Designing a nanobody against a stress-response A/B barrel protein

The target is a stress-response A/B barrel domain-containing protein from Pleosporomycetidae.

Target sequence: MPQIQRLTLFKIPDAADLDQALAAYAKLEANNQKDGKPYILQMKAYKLHEDERSQGYTLAARTVFASLDDMKYYDNDCPAHGELKATVKPLIKGGPPLVLYMDF

Starting nanobody, numbered sequentially along the chain: QVQLVESGGGLVQAGGSLRLSCAASGSIFSRRAFGWYRQAPGKQRELVAAISVSGITNYADSVKGRFTISRDNAKNTVYLQMNSLKPGDTAVYYCNLLNWGGEDDFDYWGQGTQVTVSS

Backbone model:
Amino acid sequence: MPQIQRLTLFKIPDAADLDQALAAYAKLEANNQKDGKPYILQMKAYKLHEDERSQGYTLAARTVFASLDDMKYYDNDCPAHGELKATVKPLIKGGPPLVLYMDF
Amino acid sequence: QVQLVESGGGLVQAGGSLRLSCAASGSIFSRRAFGWYRQAPGKQRELVAAISVSGITNYADSVKGRFTISRDNAKNTVYLQMNSLKPGDTAVYYCNLLNWGGEDDFDYWGQGTQVTVSS
């Protein structure tokens, strides 16, 4: 079964808020667990360069999962992702994040 | 998977207070982050307050300093204390797990609880 690569793009225009979101992703890396073990295979968040073709997106996060089931757990059950959402969702302006995933 | 029941809404005069409650399904409550959302007629549902698993809180600018989200893990309950209410706070209030979109995620939306603020 192929791994799942996920890209999540955010519109976070304030620079201090952007730093806060990056810190939240570092906490996600440290704290993600499924059945007592880390389960996110790769993860990193990046500030985006300013470009009109980026349509206002300012942050990209890349996460890799072993399966669609692990991505479902990430979305619905992962407490570390819940911490990240509570921190980051209020910082987003201009619409919800763009969530893309593909075989990897 | 999670069932959520909102209560505590009602009619209140501007400047008044209400406390909303959200009773959640038992065993997963302490592992999940929650939000209070509201939807006024003809508008999209918006997040007004969020609380993390560890109790960290965040608020929409329109309610900062007036609303307080809290949780009681022993009672599997999330609260929204609403003070200094304004007519613009009139909406149906919902609690739910945090999601990125509000309407596209796994849907555990309850009936909500109506809050009406009169002048």

All structures and binding effects here are computed, not measured, and may be mistaken.

What happens when the nanobody has arginine in place of both Ser52 and Ser54 in CDR2, and serine in place of Phe106 in CDR3? This mutant is predicted to bind worse, so the starting design stays. Both original serines hydrogen-bond to target Glu83, while Phe106 makes no lasting contact. Arginine complements glutamate in charge but may be too bulky here; the mutant cannot be placed reliably enough to tell.

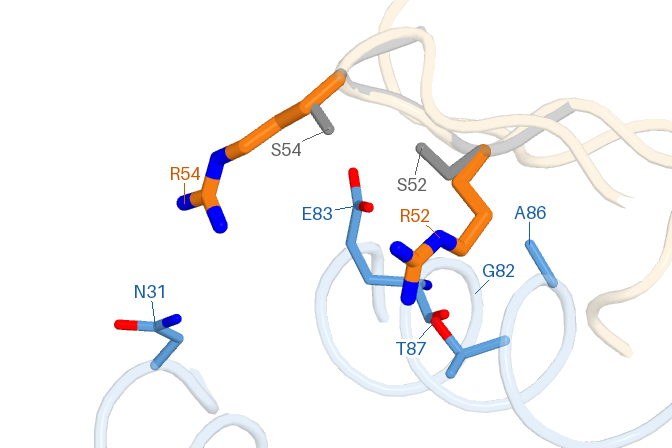
Arginines in place of Ser52 and Ser54 near target Glu83, with old side chains gray, new ones orange and target residues blue. Each close-up shows one of several predicted models, with close polar atoms joined by dashes; some don't hold up in repeat predictions, and the text doesn't count them.

Does tyrosine in place of Arg32 in CDR1 matter? Predicted affinity is about the same, and the starting design is kept. Arginine's hydrogen bond to the backbone of target Asn76 disappears, and tyrosine finds no steady partner. The nanobody shifts, bringing its Tyr37 and Leu47 against target Ala86, which may compensate.

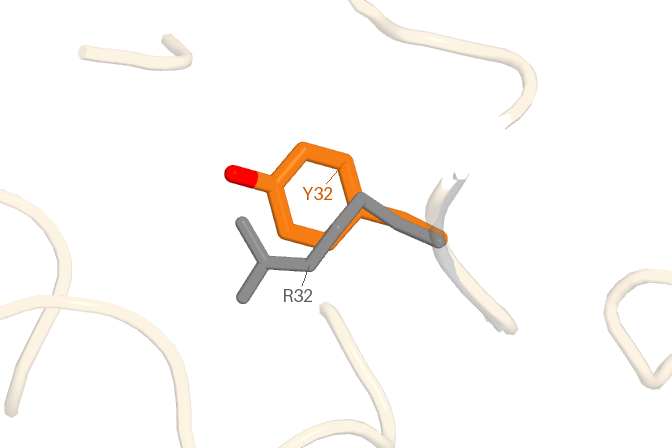
Tyrosine in place of Arg32, with no target residue close enough to draw.

What about lysine in place of Asn58 in CDR2? It is predicted to weaken binding and is dropped. Asparagine hydrogen-bonds to the backbone of target Ala86 and rests against Pro90. A short amide may suit that spot better than a long, charged chain, though the mutant's placement is uncertain.

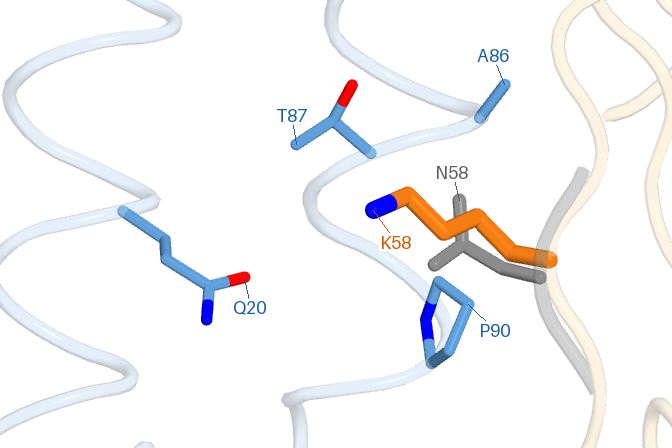
Lysine in place of Asn58, near target Ala86, Thr87 and Pro90.

How does the nanobody fare with leucine in place of Arg31, proline in place of Val53 and serine in place of Gly101, one in each CDR? Predicted affinity is far higher, making this the best design so far. Leu31 lies against target Pro79, which arginine only grazes. Pro53 keeps valine's contacts with target Pro79 and Glu83 and adds Gly82, although a backbone hydrogen bond is lost. Ser101 stays peripheral. Closer nonpolar packing is a plausible cause, but no replacement can be credited alone.

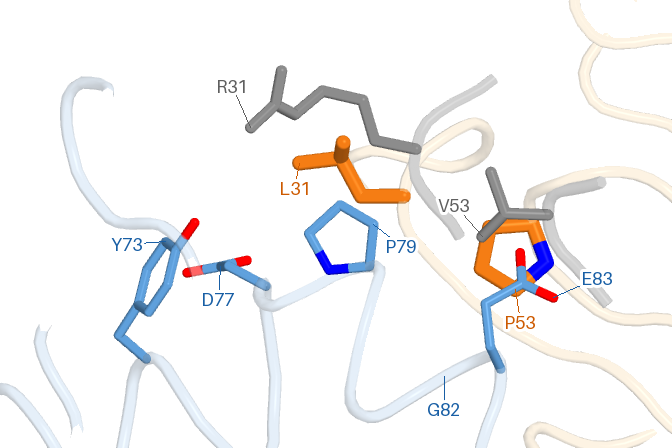
Proline in place of Val53 and leucine in place of Arg31, near target Pro79, Gly82 and Glu83.

What comes of aspartate in place of Ile28 and lysine in place of Arg32 in CDR1, with arginine in place of Gly102 in CDR3? Together they are predicted to strengthen binding greatly, and all are carried forward. Lys32 preserves arginine's bond to target Asn76 and its salt bridge with Asp77. Arg102 reaches target Pro96, and target Lys89 trades a hydrogen bond with nanobody Tyr37 for a salt bridge with nanobody Glu103. These gains may outweigh placing Asp28 near the like charge of target Asp77.

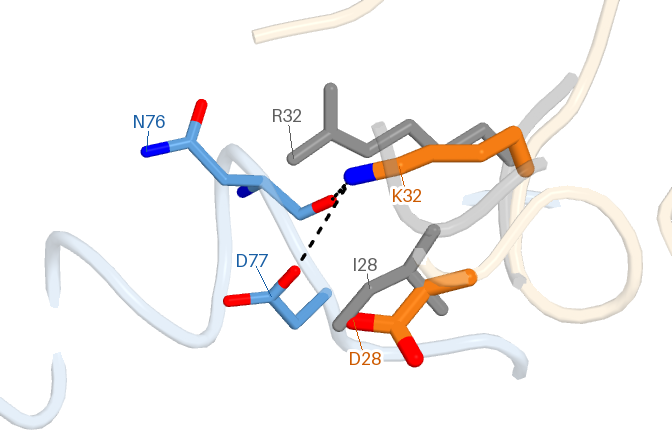
Lysine in place of Arg32 and aspartate in place of Ile28, beside target Asn76 and Asp77.

What follows from glycine in place of Ala33 in CDR1, with threonine in place of Pro53 and phenylalanine in place of Asn58? The mutant is predicted to bind far worse and is set aside. The original residues meet the target helix between Pro79 and Ala86. Their fit is probably disturbed, but without a dependable structure the cause remains open.

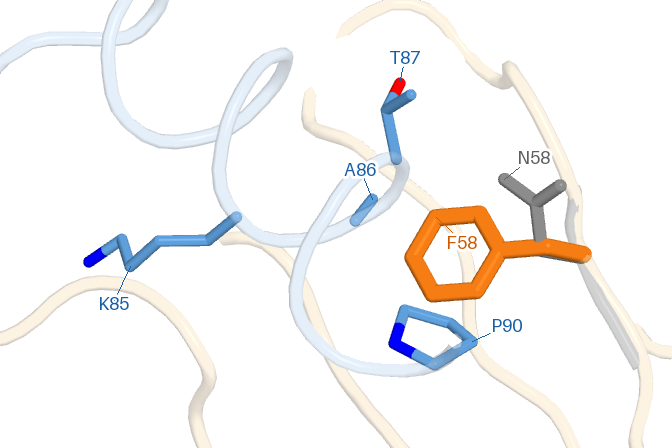
Phenylalanine in place of Asn58, near target Ala86, Thr87 and Pro90.

What does arginine in place of Ser54 do alone? It is predicted to destabilize the complex greatly, so serine stays. Serine holds target Glu83 through both backbone and side chain. Arginine instead pairs with target Asp77 in a shifted complex, where nanobody Leu31 and Lys32 lose their partners. One new salt bridge apparently cannot repay those losses.

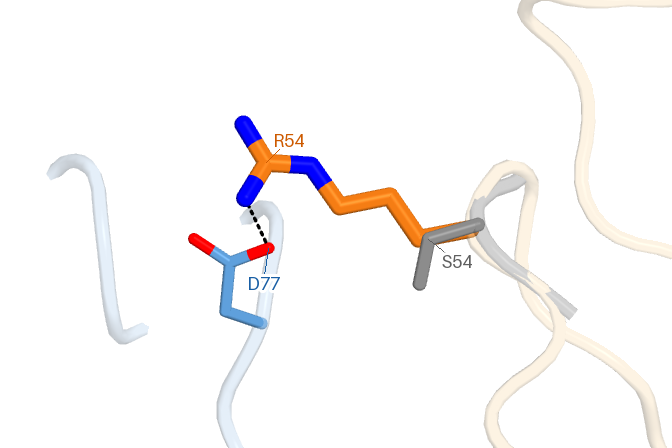
Arginine in place of Ser54, with target Asp77.

How about tyrosine in place of Ser52, alanine in place of Pro53 and, in CDR3, glutamate in place of Leu98? Predicted affinity is far lower, and none is kept. Ser52 and Pro53 sit against target Glu83, and Leu98 against target Lys85 and Ala86. No trustworthy arrangement emerges for the mutant, so crowding by tyrosine or burial of glutamate's charge are only possibilities.

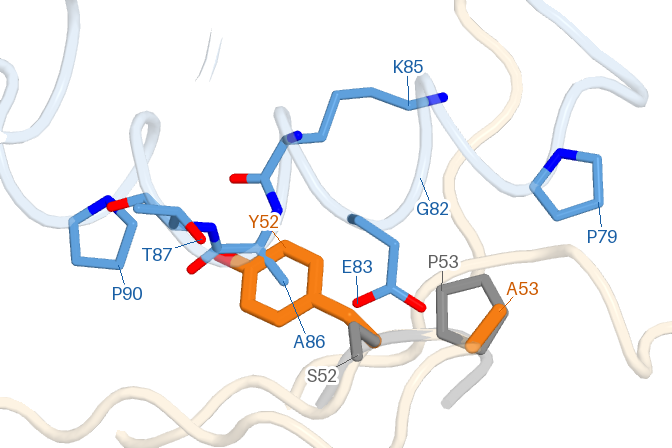
Tyrosine in place of Ser52 and alanine in place of Pro53, near target Pro79, Gly82 and Glu83.

What is the effect of serine in place of Ala33? It is predicted to impair binding severely, and alanine remains. Alanine's methyl group meets target Gly82, whereas serine makes no steady contact and the nanobody sits differently. This close approach to the helix may leave a hydroxyl neither room nor a partner.

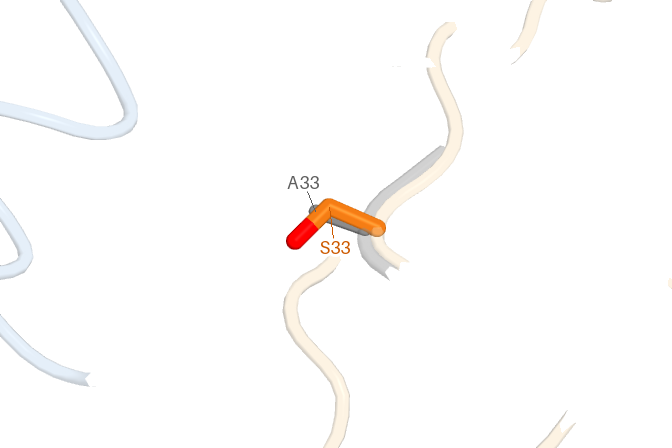
Serine in place of Ala33, with no target residue near enough to show.

What happens with lysine in place of Trp100 in CDR3? The mutant is predicted to bind far worse and is discarded. Tryptophan nestles among target Phe10, Leu84, Val88, Ile92 and Pro97 and hydrogen-bonds to His81. Lysine only skims the surface, and nanobody Arg102 and Glu103 lose their contacts too. The large ring appears to anchor the loop in a hydrophobic pocket.

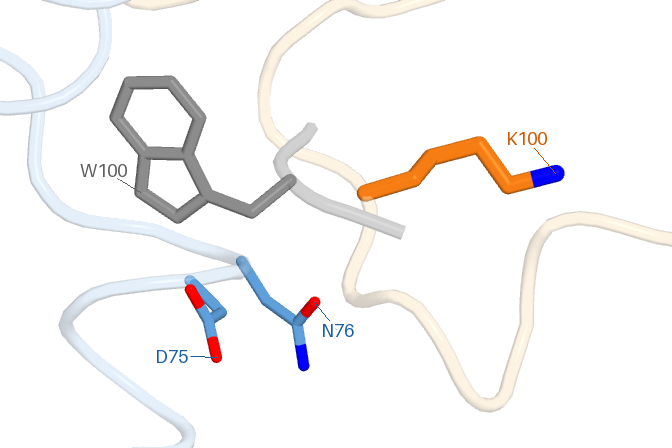
Lysine in place of Trp100, with target Asp75 and Asn76.

How do serine in place of Ala50 and valine in place of Ile51 in CDR2 combine with tyrosine in place of Glu103? They are predicted to weaken binding greatly, leaving the best design so far unchanged. Position 50 loosens against target Ala86, position 51 loses a marginal contact, and nanobody Leu47 leaves target Pro90. Uncharged tyrosine also gives up the salt bridge to target Lys89. Any of these losses could contribute.

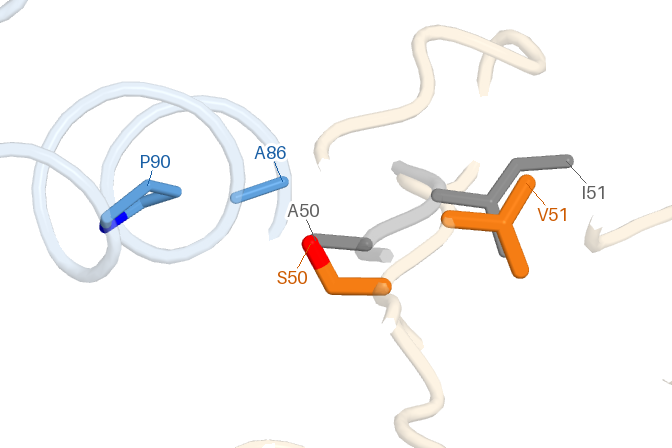
Serine in place of Ala50 and valine in place of Ile51, near target Ala86 and Pro90.

And arginine in place of Ser52 by itself? Predicted affinity is much lower, so it is not adopted. Serine fits against target Glu83 and hydrogen-bonds to it, while the mutant has no convincing placement. There is probably too little space for arginine, whatever its charge.

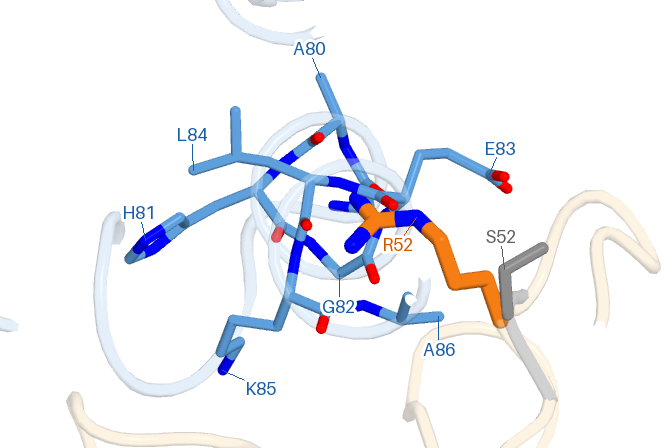
Arginine in place of Ser52, beside target residues Pro79 to Ala86.

What about glycine in place of Ser52? It is predicted to improve binding and joins the best design so far. The hydrogen bond to target Glu83 goes, but nanobody Ala50 gains contact with target Pro90, and nanobody Asn58 moves its hydrogen bond from the backbone of target Ala86 to that of Thr87. Removing the side chain may let its neighbours settle more favorably.

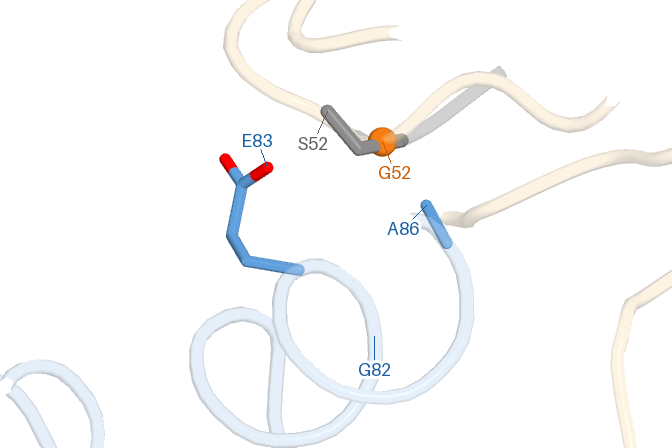
Glycine in place of Ser52, near target Gly82, Glu83 and Ala86.

What if CDR3 has arginine in place of Trp100, methionine in place of Arg102 and glutamine in place of Phe106? This is predicted to destabilize the complex and is not retained. Arg100 lies outside the pocket, Met102 loses target Pro96, Gln106 has no steady partner, and nanobody Glu103 parts from target Lys89. The earlier lysine mutant suggests that losing tryptophan contributes.

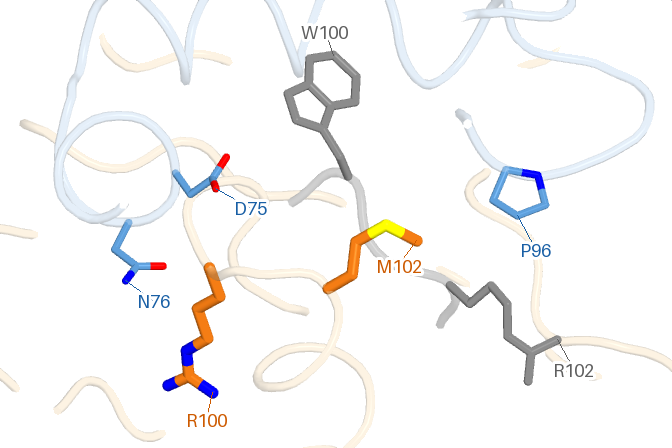
Arginine in place of Trp100 and methionine in place of Arg102, with target Asp75, Asn76 and Pro96.

What results from glutamine in place of Lys32, lysine in place of Asn58 and leucine in place of Arg102? The mutant is predicted to bind much worse and is dropped. Neutral Gln32 loses the links to target Asn76 and Asp77. Lys58 keeps a hydrogen bond to target Gln20 but not the one to Thr87, while Leu102 still meets target Pro96. The lost polar contacts offer a likely explanation.

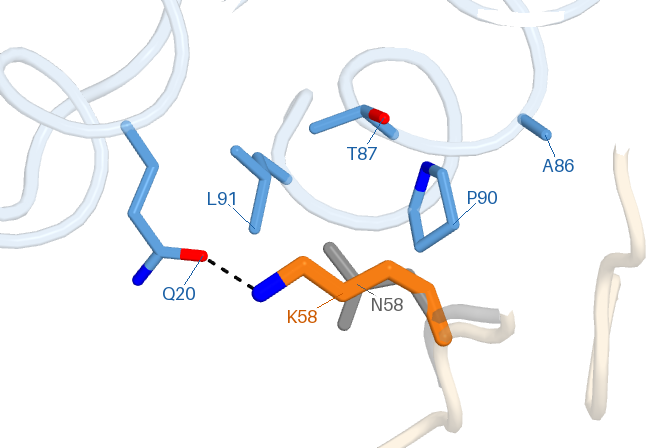
Lysine in place of Asn58, near target Gln20, Thr87 and Pro90.

How does glutamate in place of Pro53 fare? It is predicted to impair binding sharply, so proline stays. Proline fits against target Pro79, Gly82 and Glu83; glutamate merely brushes target Asp75 and Asn76 in a rearranged complex. Lost packing and repulsion from target Glu83 may both play a part.

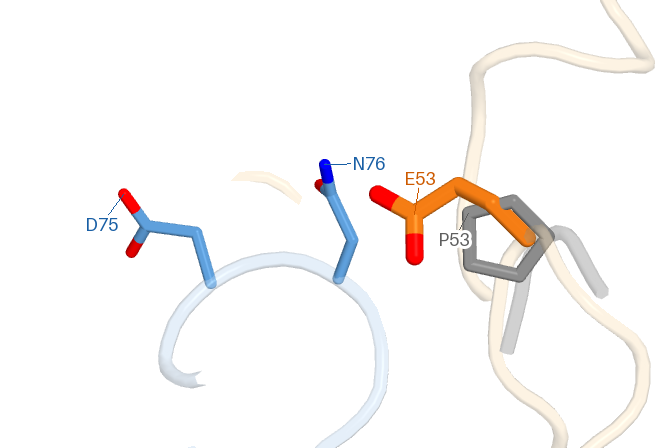
Glutamate in place of Pro53, with target Asp75 and Asn76.

What do aspartate in place of Asn58, lysine in place of Leu98 and threonine in place of Glu103 do? Predicted affinity is far lower, and none is carried forward. The mutant's position is unresolved, so only chemistry suggests why: aspartate cannot donate asparagine's hydrogen bond to target Thr87, lysine brings like charge toward target Lys85, and threonine cannot form a salt bridge with target Lys89.

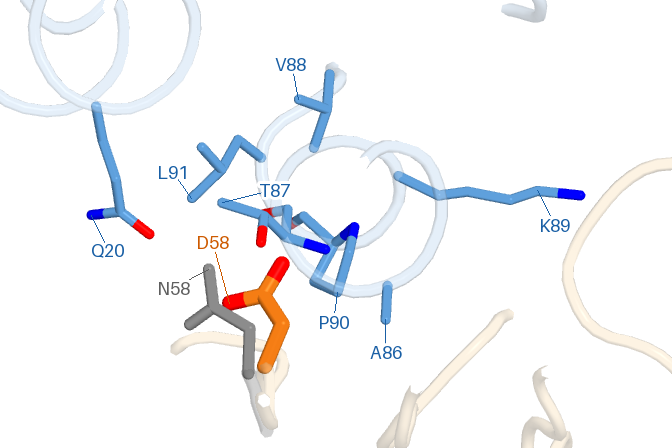
Aspartate in place of Asn58, near target Gln20, Thr87 and Pro90.

What happens with serine in place of Gly52, leucine in place of Ile56 in CDR2 and glycine in place of Ser101? The combination is predicted to weaken binding and is set aside. Ser52 regains its bond to target Glu83, but the contacts that nanobody Ala50 and Asn58 gained with Gly52 are undone. Positions 56 and 101 remain marginal. This is consistent with glycine fitting better at 52.

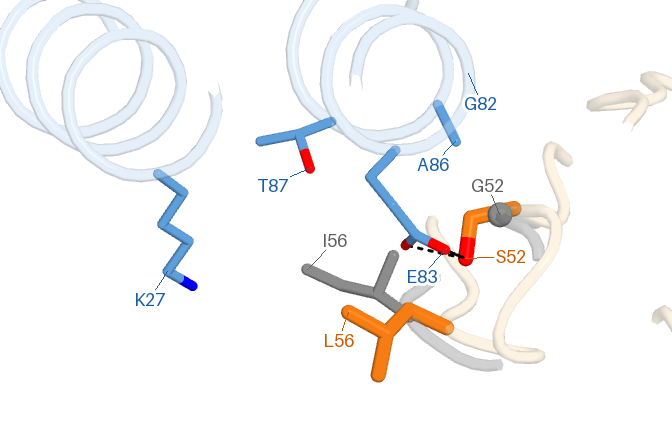
Serine in place of Gly52 and leucine in place of Ile56, near target Lys27, Glu83 and Ala86.

The best design overall carries Asp28, Leu31, Lys32, Gly52, Pro53, Ser101 and Arg102. It is predicted to bind far better than the start, with a confidently modelled interface.

Final sequence: QVQLVESGGGLVQAGGSLRLSCAASGSDFSLKAFGWYRQAPGKQRELVAAIGPSGITNYADSVKGRFTISRDNAKNTVYLQMNSLKPGDTAVYYCNLLNWSREDDFDYWGQGTQVTVSS

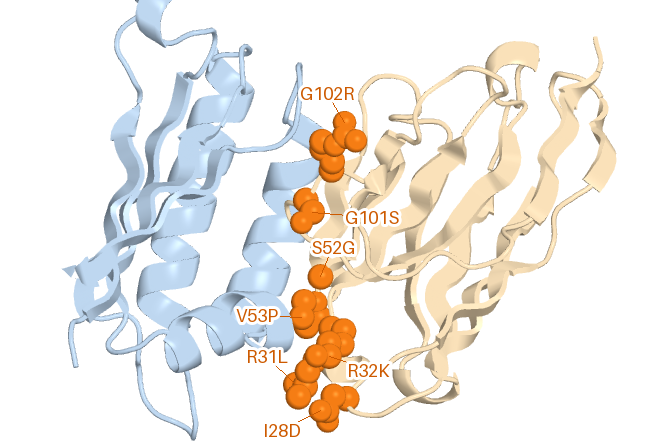
The final complex, with the target pale blue, the nanobody pale orange and side chains that differ from the start as orange spheres.

The predictions favor a nanobody with tryptophan at 100, filling the target's hydrophobic pocket, and compact residues along the target helix: alanine at 33 and 50, glycine at 52 and proline at 53. Leucines at 31, 47 and 98 add nonpolar contact. The favored polar links run from Ser54 to target Glu83, from Asn58 to target Gln20 and Thr87, from Lys32 to target Asn76 and Asp77, and from Glu103 to target Lys89. Several of these preferences rest only on modelled contacts or combined replacements.

The predictions disfavor arginine at 52 or 54, a hydroxyl at 33, negative charge at 53, and positive charge at 58 or 100. Along this helix, they reward a close fit more than an added opposite charge.